# A nanobody against a DUF5666 domain-containing protein from Myxococcia

Target sequence: MMRRLLVPLAALALTAACAKGATTAGPAKLRAVDYHPLAIGNQWTYAGRMLGQPVEKTITIQGMKEGFFADDANGLLKVDVEGLRDEKRYLLREPIMVGKTWSAVVSVASTERFEIADVGFTANTPAGSFHDCVLVRATNRADAERSLRSEWTFAPNVGIVRISITAVVNGREIPQGSLLELTSYKLAVPKP

Starting nanobody, numbered sequentially along the chain: EVQLQASGGGLVQAGGSLRLSCAASGRLSDRYVMAWFRQAPGKEREFVTAINWGNGDTSYTDSVKGRFTISRDNAKNTVYLEMNSLKPEDTAVYYCATGEAYLWWEPYTSEGYDYWGQGTQVTVSS

Backbone model:
Amino acid sequence: MMRRLLVPLAALALTAACAKGATTAGPAKLRAVDYHPLAIGNQWTYAGRMLGQPVEKTITIQGMKEGFFADDANGLLKVDVEGLRDEKRYLLREPIMVGKTWSAVVSVASTERFEIADVGFTANTPAGSFHDCVLVRATNRADAERSLRSEWTFAPNVGIVRISITAVVNGREIPQGSLLELTSYKLAVPKP
Amino acid sequence: EVQLQASGGGLVQAGGSLRLSCAASGRLSDRYVMAWFRQAPGKEREFVTAINWGNGDTSYTDSVKGRFTISRDNAKNTVYLEMNSLKPEDTAVYYCATGEAYLWWEPYTSEGYDYWGQGTQVTVSS
């Protein structure tokens, strides 16, 4: 029986047996912009814990600045032919397939390394179950003993649905309550 | 490079008030977030509050909401923490910290703060 065929390639026109065989690639026809829709009025609300503290945050895209979509939390995002990025780094880079890697210098003397670690899975959050998700894993080595692993999950036609952060010290993961999950979202309705 | 100087700590009775200051060297861009952390004896350092330098947005840990207020003075490159209705549980060394944030969740991570001030002791007696 088929266990990997959850992305209906059939949406394409017809049949296909197997679609899926490609569990290491993103869904057919989906591009970075499909994993984080950017339009004025798009809004996402997250809740969870970071630094041991409860967090609830709503992010709303309010306008454009220098070719980026600008939100009310001082974030700037755009999509170009290579992927979804902010001012310093790609958060998701094409081709969207397991094993895609890239890097960026993101802070003083710090390089962040990124990998698409999983595609095509279901993420369950308070906002719902999202299928065909993509997981990006970022590793930032702060020094010889300490690194930070950040992961964010994209859902098609939604955006980021989960953010988790784990510290690794002396080779060991420190127990971490840093997890934010989407609790609701609203995408702007296209005009006629 | 940014250097931070925290001041204003001291001993105060429960129910009292204190104002902490944190002055930054040099000019901060709109990408900076300024934060206060605290560490009580025997406990992990914890987030208290932060303010986005560019737009003034603030965040607070639940245990201080309604009692603590962070504010900024851009002309003086300084943030302030007004602490009211102080409780013995607020006793800690308070540290200010700053860093650039480009992703909205970065101010909520300790690794997003590249520069840390010396701590200032706050002691609340019962």

All structures and outcomes here are computational predictions, not measurements.

## The binder loops around target N74 and M50

Q: In trial 1, is a gain, a loss or no change predicted from R31Y with Y108W?

A: A large loss. Binder R31 had formed a salt bridge with target E87 and a hydrogen bond to the target's N74 backbone, while binder Y108 lay against target M50 and V55. Tyrosine cannot replace that salt bridge, but the variant has no reliable modelled position, so the cause is uncertain.

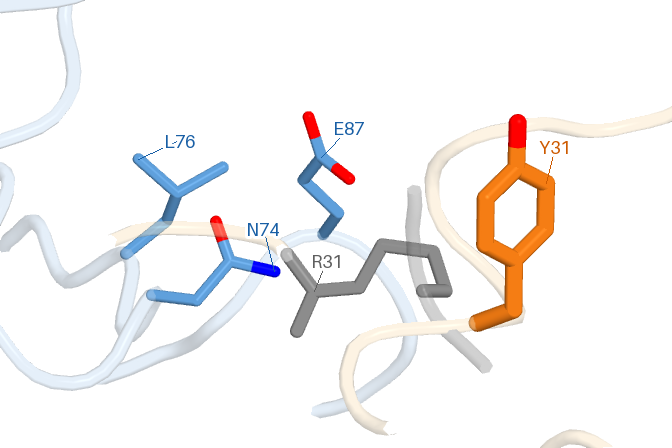
R31Y near target N74, L76 and E87, with the old side chain gray, the new one orange and target residues blue. The close-ups each come from a single predicted structure, whose polar contacts are dashed; some don't hold up in repeat predictions, and the text doesn't count them.

Q: In trial 2, is predicted binding worse or better with D30E and W105Y?

A: Far worse. Binder D30 had hydrogen-bonded through its backbone to target N74, and binder W105 had nestled among target M50, W152, I160 and I163. This variant cannot be placed confidently either, leaving no contacts to explain the drop.

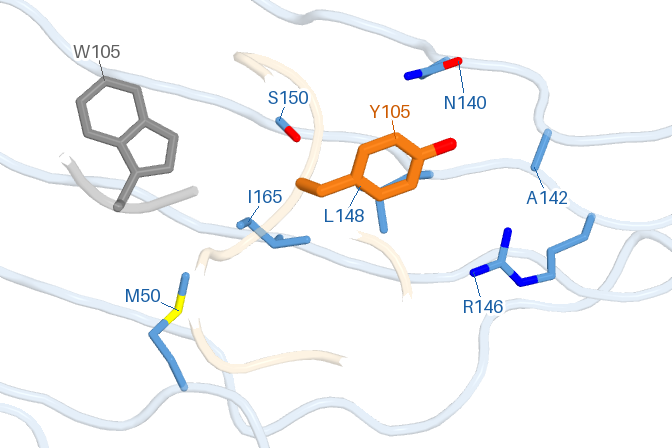
W105Y laid onto the earlier design's pose, near target M50, L148 and I165.

Q: In trial 3, is the N52A variant predicted to bind more strongly?

A: No, it appears comparable. Binder N52 only grazed target N74 and alanine makes no lasting contact, so there was probably little to lose.

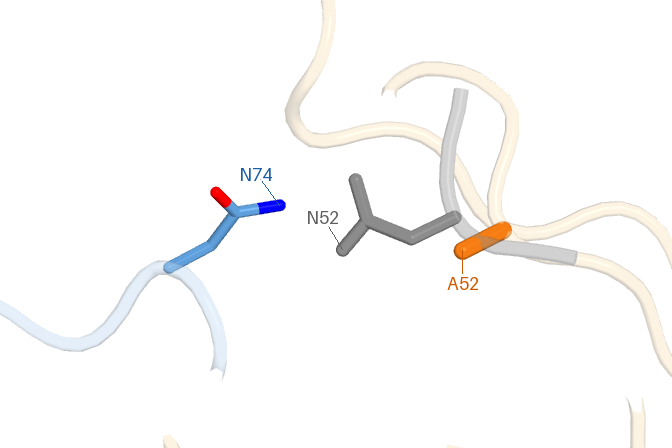
N52A beside target N74.

Q: In trial 4, does predicted binding go down after R31Y and Y108D?

A: Yes, steeply, again without a trustworthy pose. Besides giving up R31's salt bridge, the binder puts a charge where Y108 met the target's nonpolar M50 and V55. Either could hurt. The starting design remains the best so far.

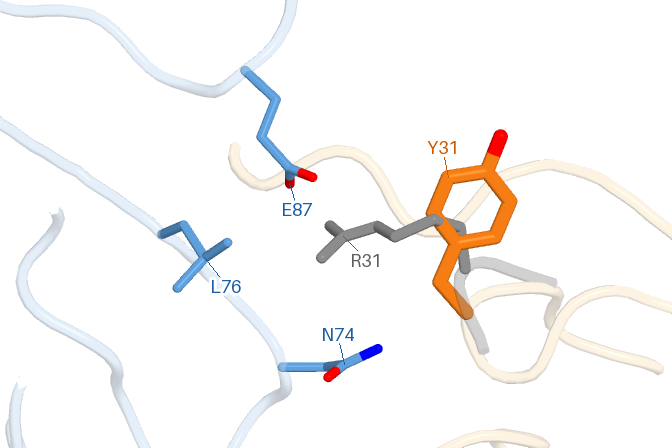
R31Y laid onto the earlier design's pose, near target N74, L76 and E87.

## CDR2 and CDR3 near target K57 and A73

Q: In trial 5, do P107R and D114T tighten or loosen the modelled complex?

A: They tighten it, and both are carried forward. Binder P107 had no stable contact, whereas arginine hydrogen-bonds to the target's A73 backbone, despite the nearby positive charge of target K57. Binder position 114 loses a faint touch with target S107. Elsewhere, binder D30 gains a salt bridge to target K65, binder R31 engages target N74 more closely, and binder F47 leaves target L51. The added polar bonds may explain the gain, though neither mutation can be credited alone.

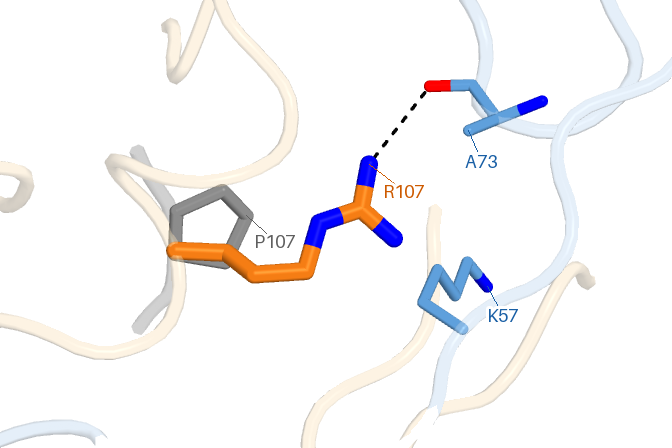
P107R with target K57 and A73.

Q: In trial 6, would D57N and L103S give a firmer predicted hold?

A: No, a weaker one. Binder D57 loses its salt bridge with target K57, and asparagine merely brushes target D72. Binder L103 had rested against target R89, L91 and W152, while serine only hydrogen-bonds to R89. That bond probably cannot repay the lost charge pair and nonpolar contact.

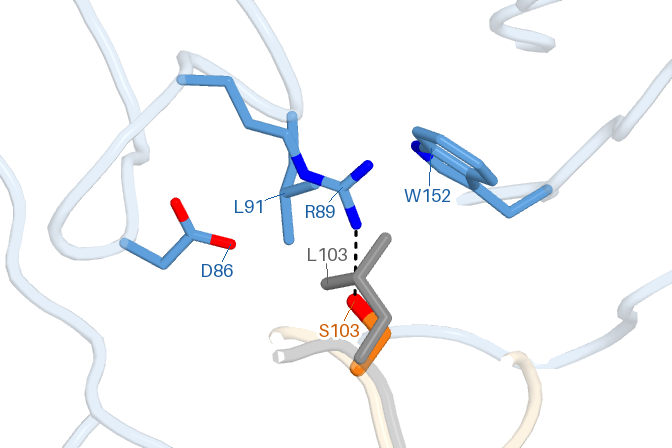
L103S among target D86, R89, L91 and W152.

Q: In trial 7, do N55G and Y108L bring a predicted gain, loss or no change?

A: A loss. Glycine removes binder N55's hydrogen bond to the target's D72 backbone. Leucine at binder 108 keeps target M50 but no longer reaches V55, suggesting that this patch suits a broader side chain. The recent gains at binder D30 and R31 also disappear.

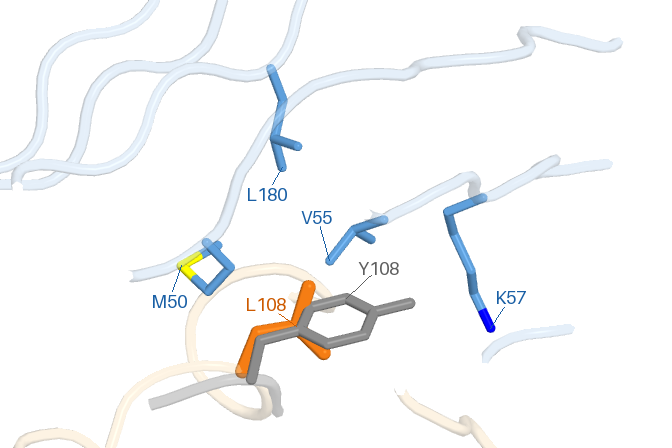
Y108L near target M50, V55, K57 and L180.

## The hydrophobic stretch of CDR3 and its surroundings

Q: In trial 8, is modelled binding worse or better with R31N and L103W?

A: Worse. Tryptophan at binder 103 keeps leucine's partners, adds target F114 and hydrogen-bonds to target D86. However, asparagine at binder 31 retains only a backbone bond to target N74, losing the E87 salt bridge and L76 contact, and binder D30 parts from target K65. These CDR1 losses may outweigh anything tryptophan offers.

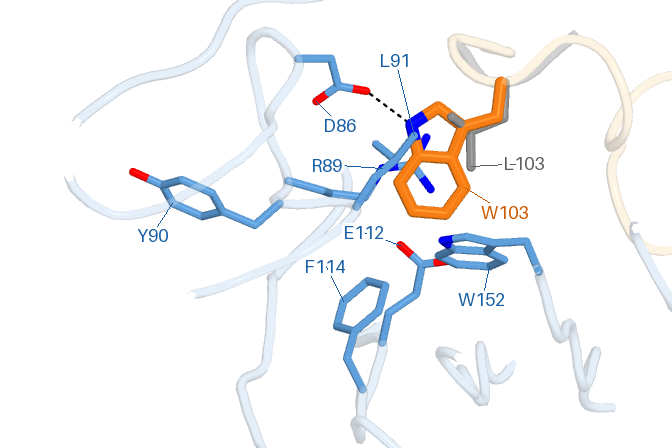
L103W among target D86, R89, L91, F114 and W152.

Q: In trial 9, is the variant with Y32H and W105Y predicted to bind more strongly?

A: No, it appears comparable and is not kept. Binder position 32 has no lasting target contact either way. Tyrosine at binder 105 stays against target W152 and I163, trades I160 for I165, and hydrogen-bonds to W152. Another aromatic ring thus seems acceptable here, which casts suspicion on D30E in trial 2, although the background differed.

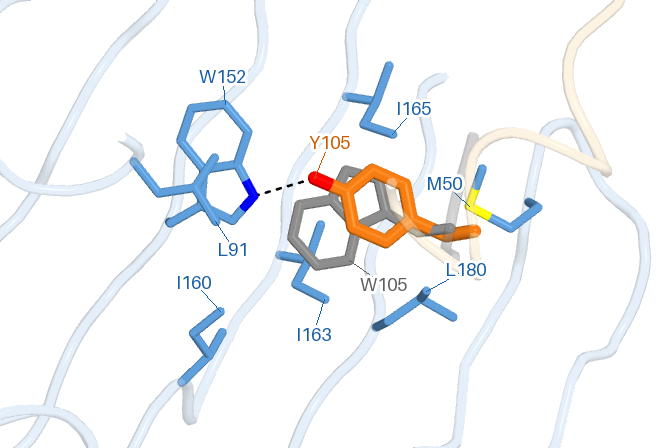
W105Y among target W152, I160, I163 and I165.

Q: In trial 10, does predicted binding fall after W104M and E111Q?

A: Yes, it falls. Methionine at binder 104 still meets target Y46, I59 and L180 but loses K57 and I163, presumably filling the site less fully than tryptophan. Glutamine at binder 111 stays against target L148 but lacks the charge for glutamate's salt bridge to target R146. Both changes could contribute.

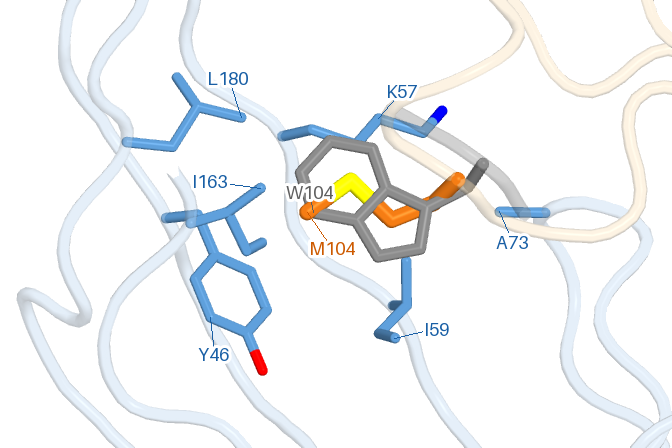
W104M among target Y46, K57, I59, I163 and L180.

Q: In trial 11, does T58P tighten or loosen the computed complex?

A: Neither, and it is not kept. Binder T58 only skimmed target K57, and proline makes no persistent contact, so little changes at the interface.

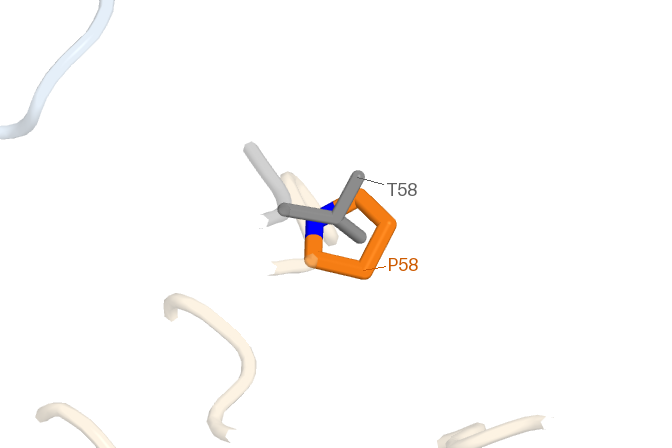
T58P, with no target residue close enough to be drawn.

## The charged patch around target E87, R89 and E112

Q: In trial 12, would the binder be expected to hold more firmly with G112K?

A: Yes, and this becomes the best design so far. Binder G112 had no stable contact. Lysine forms a salt bridge with target E112 and leans on target L148, apparently outweighing repulsion from target R89. Binder N55 and D57 also settle against target N74 and A73, respectively.

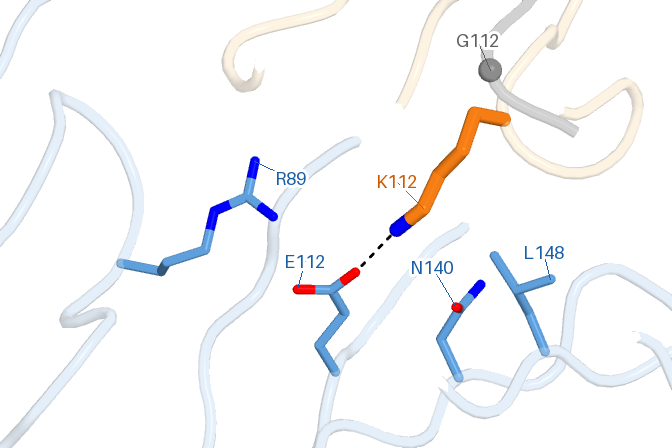
Binder G112K with target R89, E112, N140 and L148.

Q: In trial 13, is the prediction for R31D with Y102N a gain, a loss or no change?

A: A loss. Aspartate at binder 31 finds a salt bridge with target K88, but now faces the like charge of E87, arginine's former partner, and loses N74. Binder Y102 had lain across target E87 and K88, which the smaller asparagine only grazes. Both repulsion and thinner packing are plausible causes.

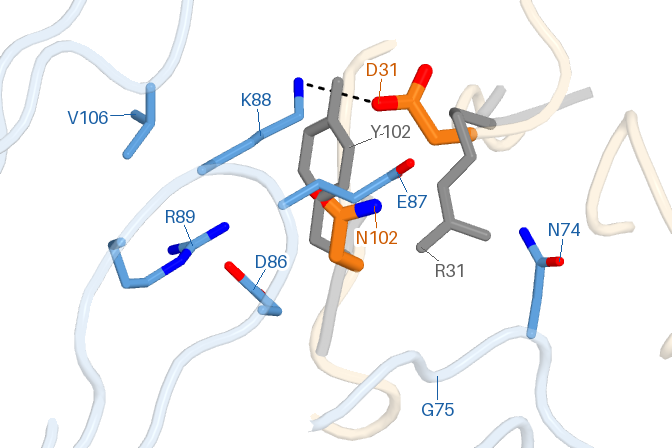
Y102N and R31D near target N74, E87, K88 and R89.

## CDR2 along target D72 to N74, with CDR3 partners

Q: In trial 14, is predicted binding worse or better with N52A and Y108W?

A: Better, and both are carried forward. Alanine at binder 52 stays against target N74 but drops asparagine's hydrogen bond to the A73 backbone. Tryptophan at binder 108 covers target M50 and V55, as tyrosine did. Binder W104 gains target A73, while binder K112 leaves target L148. Since N52A alone was neutral earlier, the larger ring is the likelier contributor, though it was never tested alone. This also points to R31Y as the problem in trial 1.

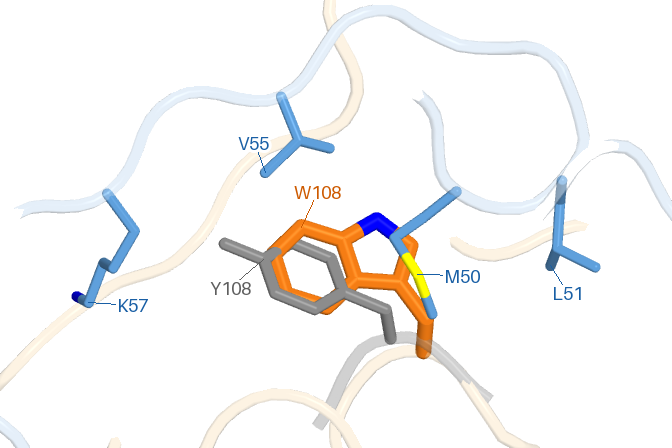
Y108W near target M50, L51, V55 and K57.

Q: In trial 15, is the variant with A52P and D57I predicted to bind more strongly?

A: No, more weakly. Proline at binder 52 still touches target N74. Isoleucine at binder 57 lies against target K57, D72 and A73 and makes a backbone hydrogen bond with D72, but forfeits the K57 salt bridge. Binder N55 also loses target D72 and N74. New hydrogen bonds elsewhere apparently do not compensate.

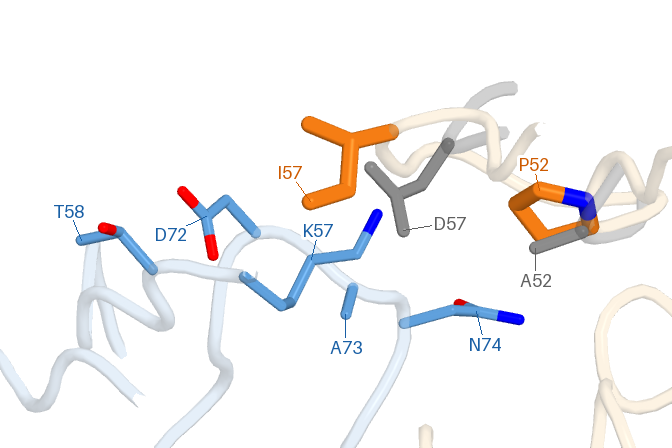
D57I and A52P near target K57, D72, A73 and N74.

Q: In trial 16, does computed binding go down after N55G and E111I?

A: Yes, sharply. Glycine strips binder 55 of its contacts with target D72 and N74. Isoleucine at binder 111 touches target A142 instead of pairing with R146 and resting on L148. Binder R31 and W104 lose some packing too. Removing polar anchors from separate loops may explain the size of the drop.

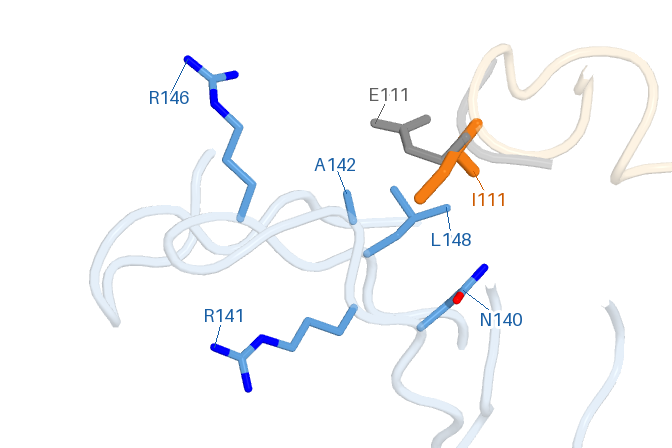
E111I near target A142, R146 and L148.

Q: In trial 17, do G54R and D57N tighten or loosen the modelled complex?

A: They loosen it. Binder G54 hardly reached target N74; arginine hydrogen-bonds to it but approaches the positive target K65. Asparagine at binder 57 replaces the salt bridge to target K57 with hydrogen bonds to K57 and the D72 backbone. Binder D30 loses its bond to target N74. Poorer charge matching is a likely explanation.

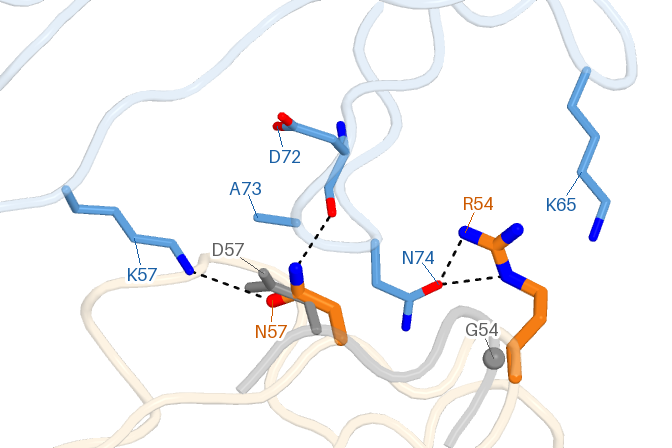
D57N and G54R near target K57, K65, D72 and N74.

## What this target wants from a binder

The best design comes from trial 14 and carries N52A, P107R, Y108W, G112K and D114T. It is predicted to bind far better than the start, with a confidently modelled interface.

Final sequence: EVQLQASGGGLVQAGGSLRLSCAASGRLSDRYVMAWFRQAPGKEREFVTAIAWGNGDTSYTDSVKGRFTISRDNAKNTVYLEMNSLKPEDTAVYYCATGEAYLWWERWTSEKYTYWGQGTQVTVSS

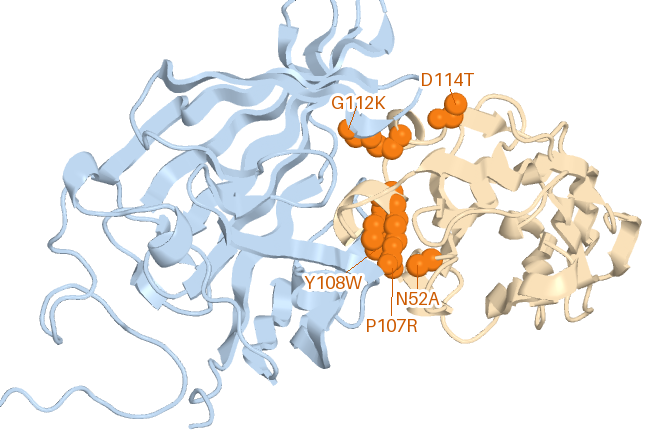
The final complex, with the target pale blue, the binder pale orange and side chains that differ from the start as orange spheres.

The predictions favor a bulky, nonpolar CDR3 core: binder L103 against target L91 and W152, W104 against target Y46, I59 and L180, an aromatic at binder 105 beside target W152 and I163, and W108 over target M50 and V55. Binder Y102 covers target E87 and K88.

Around this core they favor complementary charges, with binder D30, R31, D57, E106, E111 and K112 meeting target K65, E87, K57, R89, R146 and E112, respectively. Binder N55 and R107 add hydrogen bonds to the target backbone at D72 and A73.

They disfavor replacing binder R31, N55, D57 or E111, or shrinking binder 102, 103, 104 or 108, although all those changes came paired with other mutations. New contacts generally did not make up for a lost salt bridge, so the predictions favor adding interactions at unengaged positions, as at binder 107 and 112, while preserving the existing charge pairs.